Scientist: The target is a YueH-like protein from Paenibacillaceae: MNVTIIHAEMTQDPEKGYKGSVQFEVEGHKQPYEIILQLTSIRGTTWDYSLHFAKESGSEEQINAVEKAIEEDDDLFDDLIDAAAATLPEDEEA

The starting nanobody is: QVQLVETGGGLVQAGGSLRLSCATSGFELSRYIGGWYRQAPGKERELVASILRSGITLYADSVKGRFTISRDNAKNTISLEMNSLKPDDTAVYYCNIGSGYDPSKNNWGQGTQVTVSS

Here is the predicted structure of the unmutated complex.
Amino acid sequence: MNVTIIHAEMTQDPEKGYKGSVQFEVEGHKQPYEIILQLTSIRGTTWDYSLHFAKESGSEEQINAVEKAIEEDDDLFDDLIDAAAATLPEDEEA
Amino acid sequence: QVQLVETGGGLVQAGGSLRLSCATSGFELSRYIGGWYRQAPGKERELVASILRSGITLYADSVKGRFTISRDNAKNTISLEMNSLKPDDTAVYYCNIGSGYDPSKNNWGQGTQVTVSS
């Protein structure tokens, strides 16, 4: 599944933790997607997410295929997290 | 088997420093997200710091500028350097490693006590 990042962002809220948004296209799919990502203090490394069409509704079969790909490919989901996190405004410290 | 062992906790005066280390085995650390969490008595467990697969670091607002998370994939270790410690940092600190998606791959260490006296 070939994914192209259109837009990404991430913010930190002292109460809610980190929240990210990634808009992306999938090669051969009708419409772009948006995934909302949330890291809370109680889930360890696991992020909550919601997946939807970024603008207009597309194919239900295609969005279901994206959901399945996220479930089956650990690298895909974590790459989306990294894409959002890379937009954080702070300089990096090791 | 997957194993996580925390070391480096102890008693320290306010303003002091500690370095926590999490030795990992049984998996390839570079493929996972790492983190440190803490829990004080009577409180919920909270995020302290996380390091993503890319190396990007995330911090709780209360520790920014004082704590540094790092990862050494060759040594299979995740570390937390804690400077300018405060009594409010007193807690059991837990190492945590897993995937962003699958909670069944989420692994926790046993915890190490950090106590900061005023």
């Amino acid at each position: 599944m070939n994914v192209t990042i259109i837009h990404a962002e991430m913010t930190q809220d002292p109460e809610k933790g980190y929240k990210g948004s990634v808009q992306f296209e999938v090669e051969g799919h009708k419409q772009p997607y948006e995934i909302i990502l949330q890291l809370t203090s109680i889930r360890g490394t696991t992020w909550d997410y919601s997946l939807h069409f970024a603008k207009e509704s597309g194919s239900e079969e295609q969005i279901n295929a994206v959901e399945k790909a996220i479930e089956e490919d650990d690298d895909l989901f974590d790459d989306l997290i990294d894409a959002a996190a890379a937009t954080l405004p702070e300089d990096e410290e090791a | 088997q997957v194993q996580l062992v925390e070391t480096g906790g102890g008693l320290v005066q306010a303003g002091g420093s500690l370095r926590l280390s999490c030795a990992t085995s049984g998996f390839e650390l570079s493929r996972y997200i790492g983190g440190w969490y803490r829990q004080a008595p009577g409180k919920e467990r909270e995020l302290v710091a996380s390091i993503l697969r890319s190396g990007i670091t995330l911090y709780a607002d209360s520790v920014k500028g004082r704590f540094t998370i790092s990862r050494d994939n060759a040594k299979n270790t995740i570390s937390l350097e804690m400077n300018s410690l405060k009594p409010d940092d007193t807690a059991v600190y837990y190492c945590n490693i897993g995937s962003g998606y699958d909670p069944s791959k989420n692994n926790w260490g046993q915890g190490t006590q950090v106590t900061v006296s005023s």

Colleague: Every structure and outcome here is computed from a model of the interface, not measured.

Scientist: Numbering each chain sequentially, what does T57->Y + S99->D + Y101->F + P103->I do to the binder?

Colleague: It ranks worse, so the starting design remains the template, our running best. In CDR3, F101 keeps the tyrosine's contacts with target Y49, I70, E71 and F77. D99, however, loses a backbone hydrogen bond to target T45 and puts a negative charge near target D78, which may be unfavorable. Binder K105 also loses its salt bridge to target D74.

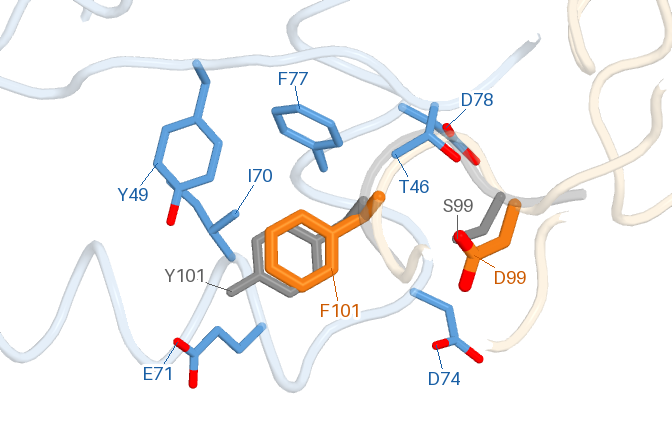
Y101->F and S99->D near target Y49, F77 and D78, with old side chains gray, new ones orange and target residues blue. These views use one predicted model apiece and draw its polar contacts as dashes; the discussion ignores those that don't recur across predictions.

Scientist: What about S54->T + Y101->S + P103->E + S104->G?

Colleague: The ranking is about level, and the template stays. S101 keeps touching target F77 and hydrogen-bonds to D74, while E103 forms a salt bridge with target R43. In CDR2, T54 loses serine's hydrogen bond to target D82. The large ring at 101 seems dispensable, though gains may be masking losses.

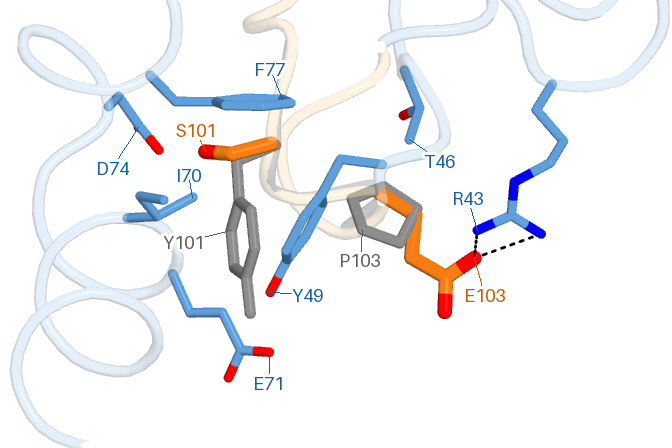
Y101->S and P103->E near target R43, D74 and F77.

Scientist: And I56->F + Y101->L?

Colleague: That pair is predicted to diminish binding and is dropped. F56, in CDR2, adds target D82 to its contacts with A85 and A86, and L101 touches the same residues as tyrosine. The contacts don't explain the decline.

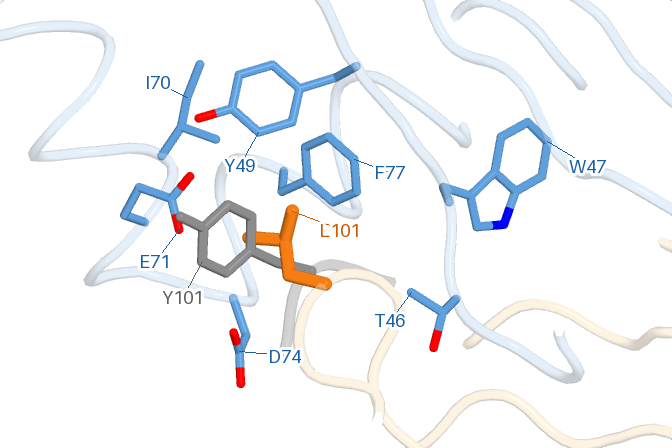
Y101->L near target Y49, I70, E71 and F77.

Scientist: How does S99->R + Y101->D + N106->S fare?

Colleague: About the same as the template, which stands. R99 forms salt bridges with target D74 and D75, and D101 still lies against target Y49 and F77. But S106 loses a hydrogen bond to the backbone of target R43, and binder G100 loses one to target W47, so the changes may cancel.

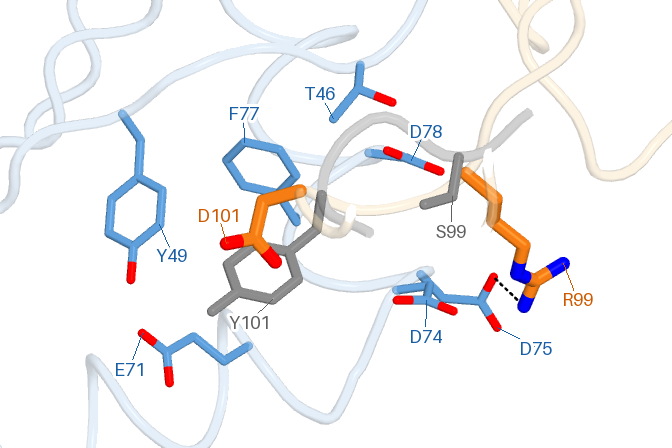
Y101->D and S99->R near target Y49, D74, D75 and F77.

Scientist: What happens with Y59->R + G98->L?

Colleague: It ranks better and becomes the template. R59, in CDR2, preserves the backbone hydrogen bonds to target Q12 and Y18 and adds a salt bridge to E93. L98 only grazes target T45 to W47, while binder S99 gains a hydrogen bond to target D78. Either substitution could be responsible.

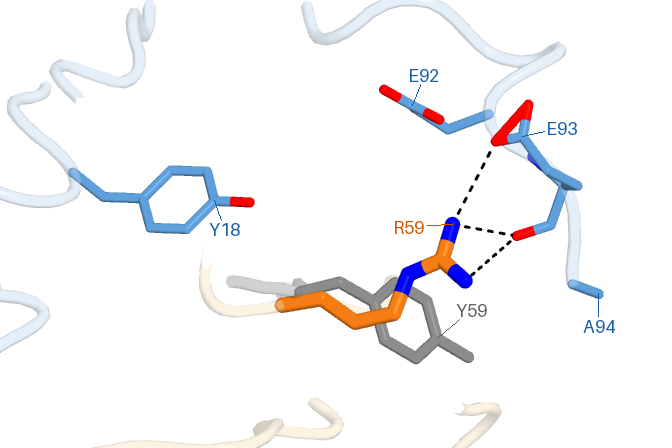
Y59->R near target Y18 and E93.

Scientist: On that template, what does G100->M + Y101->W give?

Colleague: A large predicted drop in binding, so neither is kept. M100 loses glycine's backbone hydrogen bond to target D78 and takes over the contacts with Y49 and F77, while W101 sits against target E71, E72 and D74. The K105 salt bridge goes too. The extra bulk probably displaces the loop.

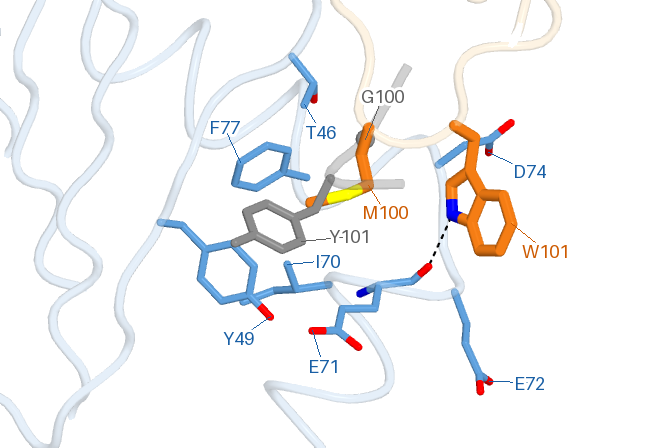
Y101->W and G100->M near target Y49, E71 and F77, with the old binder laid onto the new pose.

Scientist: What about I33->T + R53->K + S99->E + G100->N?

Colleague: This ranks far worse and is discarded. K53, in CDR2, reaches target D75 and D78 but misses D79, which arginine's broader charged group also engages. E99 and N100 both lose hydrogen bonds to target D78, and T33 in CDR1 makes no stable contact. Weaker pairing with this acidic helix is a plausible cause.

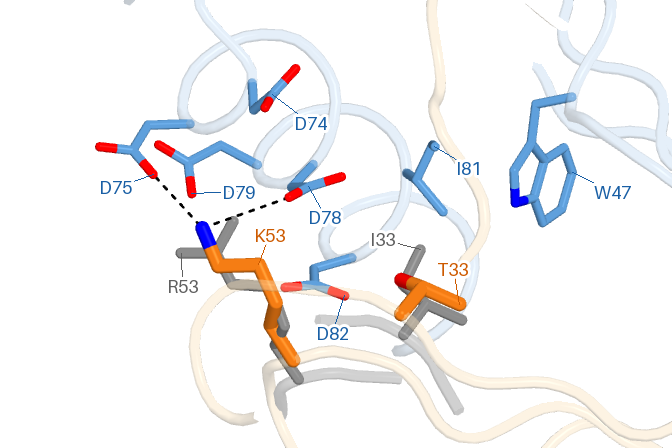
R53->K and I33->T near target D75, D78 and D79.

Scientist: And R31->K + R53->P + Y101->K + N106->G?

Colleague: It falls far below the template, with no reliable pose from which to read new contacts. Proline cannot make R53's salt bridges, and glycine lacks the side chain that N106 rests on target T45 and T46, but no single culprit can be identified.

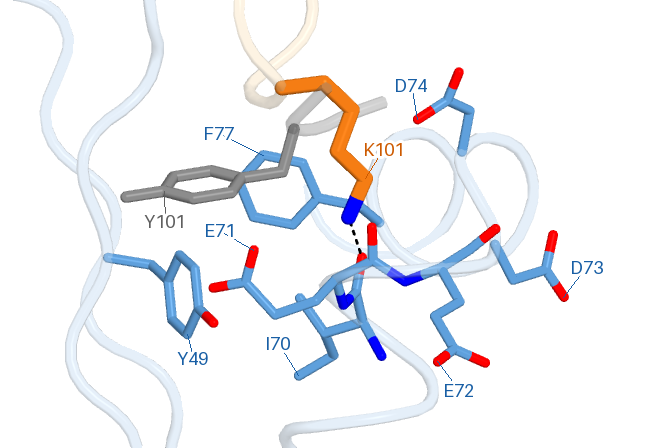
Y101->K near target Y49, E71 and F77.

Scientist: What does S54->T + Y101->A do?

Colleague: Predicted binding is essentially unchanged, and so is the template. A101 loses target E71 yet still touches Y49 and F77, suggesting that a methyl group suffices there. T54 rests on target D82 without a hydrogen bond, while binder R53 gains a salt bridge to that aspartate.

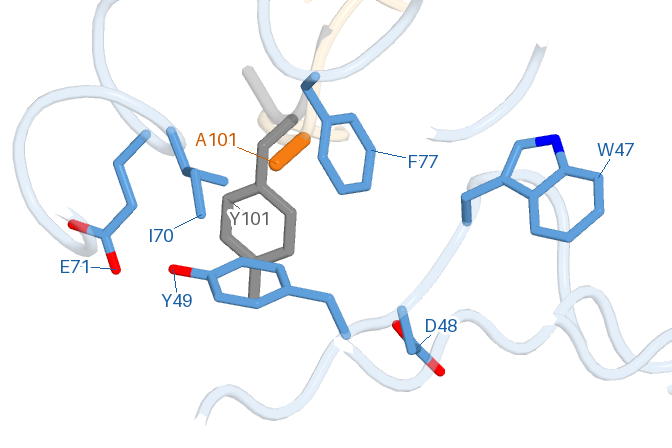
Y101->A near target Y49, E71 and F77.

Scientist: How about R59->Y + S99->A + Y101->A + N106->Q?

Colleague: The set is predicted to boost binding and becomes the template. A99 trades a hydrogen bond to target D78 for contact with D74, A101 sits on target Y49 and F77, and Q106 hydrogen-bonds to target T45. Y59 gives up the salt bridge to target E93 but keeps its backbone bonds. Small side chains may seat CDR3 more comfortably, though no substitution is isolated.

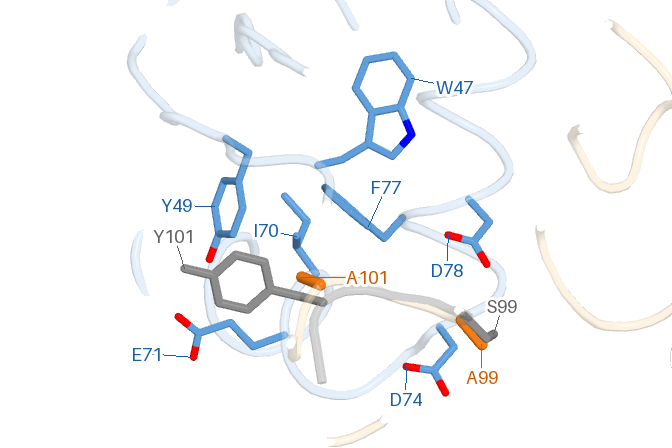
Y101->A and S99->A near target Y49, D74 and F77.

Scientist: From there, what about A99->H + P103->E?

Colleague: It ranks worse, and both are dropped. H99 adds hydrogen bonds to target D75 and D78, and E103 contacts target T46, which binder Q106 no longer does. The new contacts offer no clear reason for the loss.

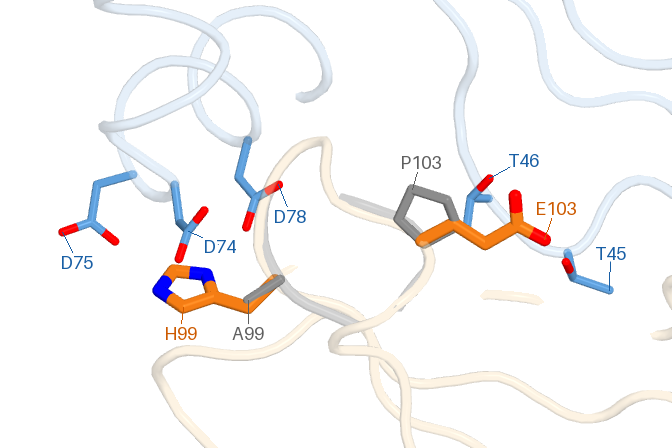
A99->H and P103->E near target T46, D75 and D78.

Scientist: And I56->K + Q106->N?

Colleague: There is no real change in rank, so the template holds. K56 keeps target A85, swaps A86 for L88, and hydrogen-bonds to the L88 backbone. The shorter N106 bonds to the backbone of target T45 but loses glutamine's packing against T45 and T46.

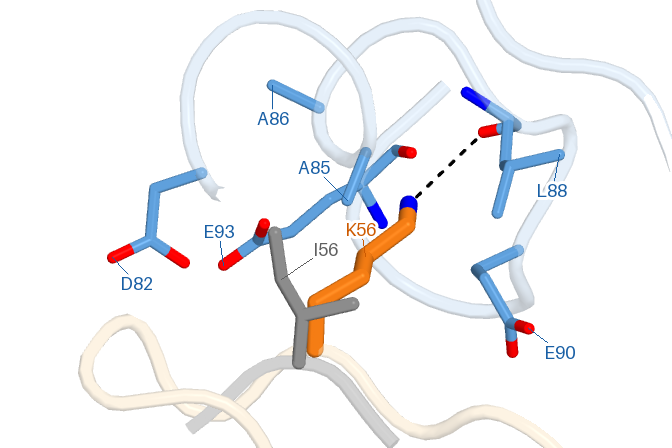
I56->K near target A85, A86 and L88.

Scientist: What comes of L58->Y + L98->T + G100->A + P103->A?

Colleague: It ranks far worse, yields no trustworthy pose, and is set aside. In the template, L58 of CDR2 lies against target Y18 and W47, and G100 bonds through its backbone to target D78. Added bulk at either might disturb the fit, but that is inference.

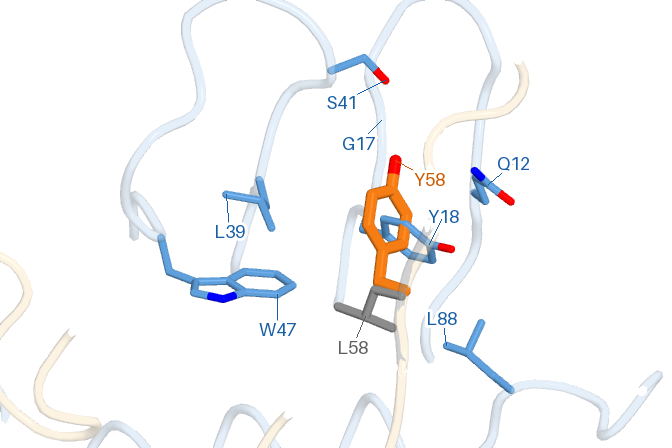
L58->Y near target Y18 and W47, with the variant laid onto the earlier design's pose.

Scientist: What about I56->K + L98->G + Q106->N?

Colleague: This ranks better and is the new template. The other two substitutions are neutral as a pair, so L98->G makes the difference in this background. G98 replaces leucine's contact with target T46 with a backbone hydrogen bond to T45. N106 now bonds to target R43 and T46, framework Y37 regains target S41, and K56 rests on target A85 and L88. Glycine may let this CDR3 settle closer, although leucine is part of an earlier gain, so context seems to matter.

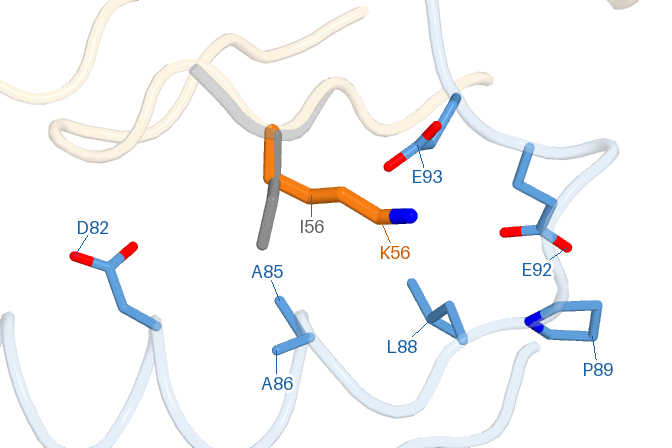
I56->K near target A85 and L88.

Scientist: How does I33->T + R53->F + T57->I + I97->V compare?

Colleague: It is predicted to diminish binding sharply, so the template stays. F53 still touches target D78 but cannot form the salt bridges to D75 and D79, and T33 keeps target T45 while losing D78. Positions 57 and 97 have little contact either way, making the lost charge a likely contributor.

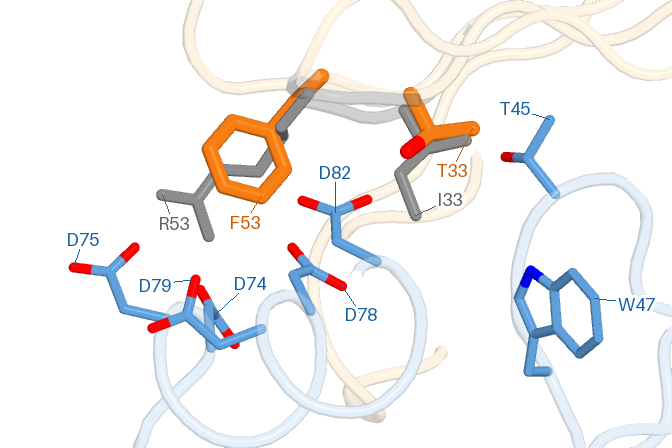
R53->F and I33->T near target T45, D75, D78 and D79.

Scientist: And R31->K + L58->F + Y59->F?

Colleague: These changes rank far worse and are not kept. K31, in CDR1, loses the salt bridge to target D75. F58 adds target M10, A85 and L88 to Y18 and W47, while F59 keeps its backbone bonds but loses target A94. The ring at 58 may crowd the site, or the missing salt bridge may matter more.

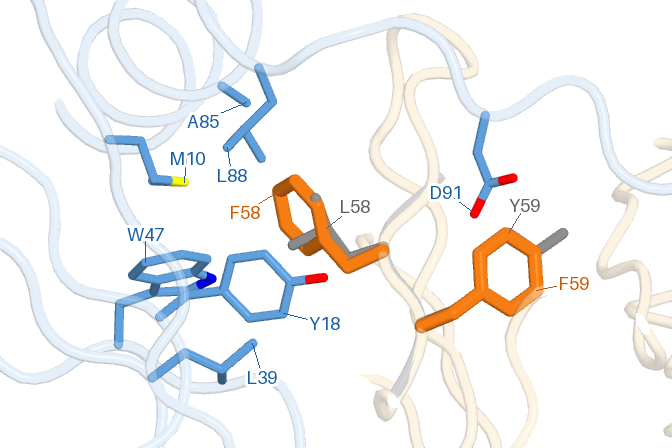
L58->F and Y59->F near target M10, Y18, W47 and L88.

Scientist: What does I33->Y + S54->G + A99->S do?

Colleague: Predicted binding drops steeply, leaving the template in place. Y33 reaches further, to target I81 and D82, and S99 adds a backbone bond to target T45. But G54 lets go of target D82, binder L52 loses target I81, and binder R31 loses its salt bridge. Tyrosine may be displacing its neighbors.

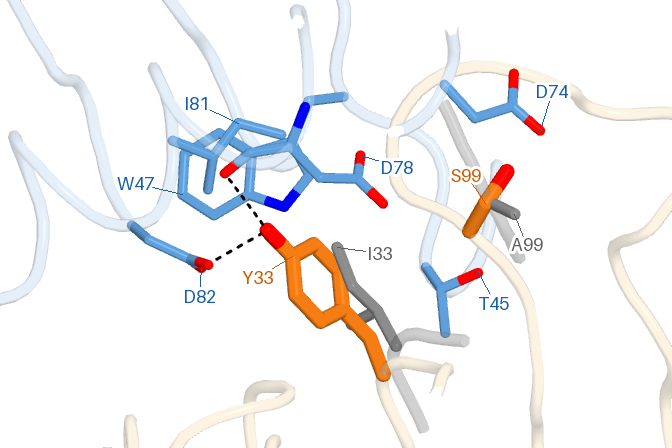
I33->Y and A99->S near target T45, D78, I81 and D82.

Scientist: How about L52->R + T57->H + L58->D?

Colleague: It ranks far worse, without a dependable pose, and is dropped. The two CDR2 leucines cover target I81, Y18 and W47 in the template. Charged replacements probably suit those nonpolar side chains poorly.

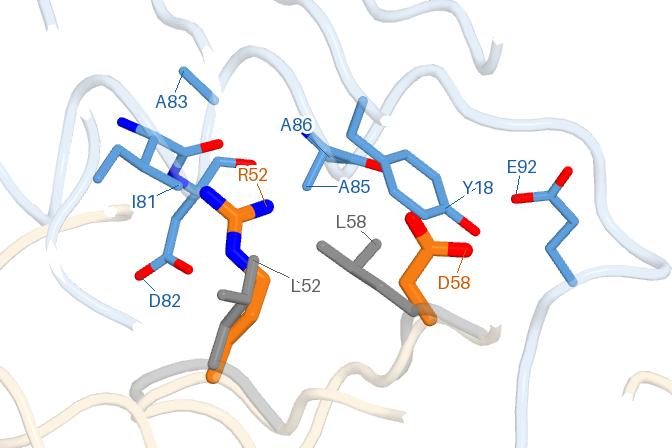
L52->R and L58->D near target Y18, I81 and D82, with the variant laid onto the earlier design's pose.

Scientist: And I33->Y + S54->F + G100->Y?

Colleague: The variant ranks far below the template and cannot be placed with confidence. Three rings replace smaller residues that contact target T45, D78 and D82, so crowding is a reasonable guess.

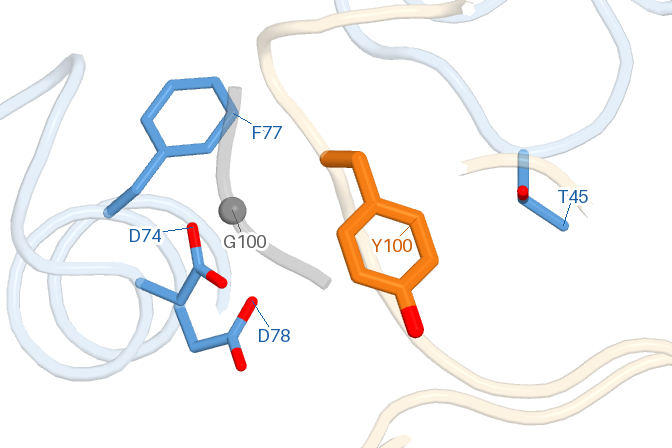
G100->Y near target D74, F77 and D78.

Scientist: Which design is best overall?

Colleague: The template from the I56->K + L98->G + Q106->N round: QVQLVETGGGLVQAGGSLRLSCATSGFELSRYIGGWYRQAPGKERELVASILRSGKTLYADSVKGRFTISRDNAKNTISLEMNSLKPDDTAVYYCNIGAGADPSKNNWGQGTQVTVSS

It ranks far better than the start and has a confident predicted interface. After the reversions, its net changes are I56->K + S99->A + Y101->A.

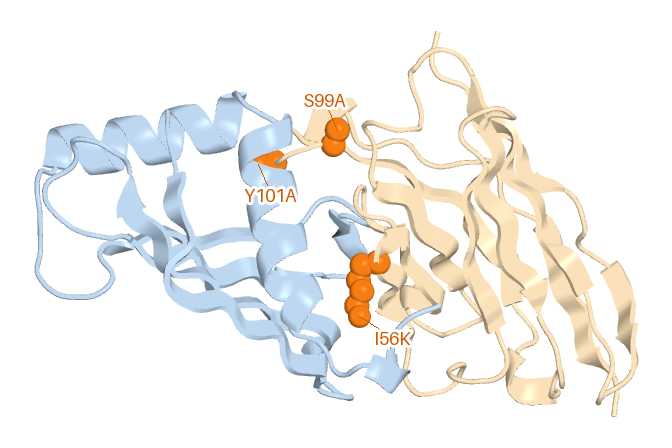
The final complex, with the target pale blue, the binder pale orange and side chains that differ from the start as orange spheres.

Scientist: What does this target want from a binder?

Colleague: The predictions favor positive charge facing its acidic helix: binder R31 at target D75, R53 at D75 and D79, and K105 at D74. They favor medium aliphatic side chains at binder I33, L52 and L58, the leucines covering target I81, Y18 and W47. Binder 54 suits serine or threonine beside target D82, and 56 accepts lysine or isoleucine.

In CDR3 they favor small residues, with glycine at 98 and 100 offering backbone hydrogen bonds and alanine at 99 and 101 lying against target D74, Y49 and F77. Binder Y37, N96 and N106 hold the target's stretch from S41 to T46, and the backbone of binder 59 bonds to target Q12 and Y18.

The changes to avoid are bulk at 101, acid at 99, and replacing I33, R53, L58 or G100. Every variant altering one of those four ranks far worse, though always alongside other substitutions, and extra contacts alone do not ensure better predicted binding.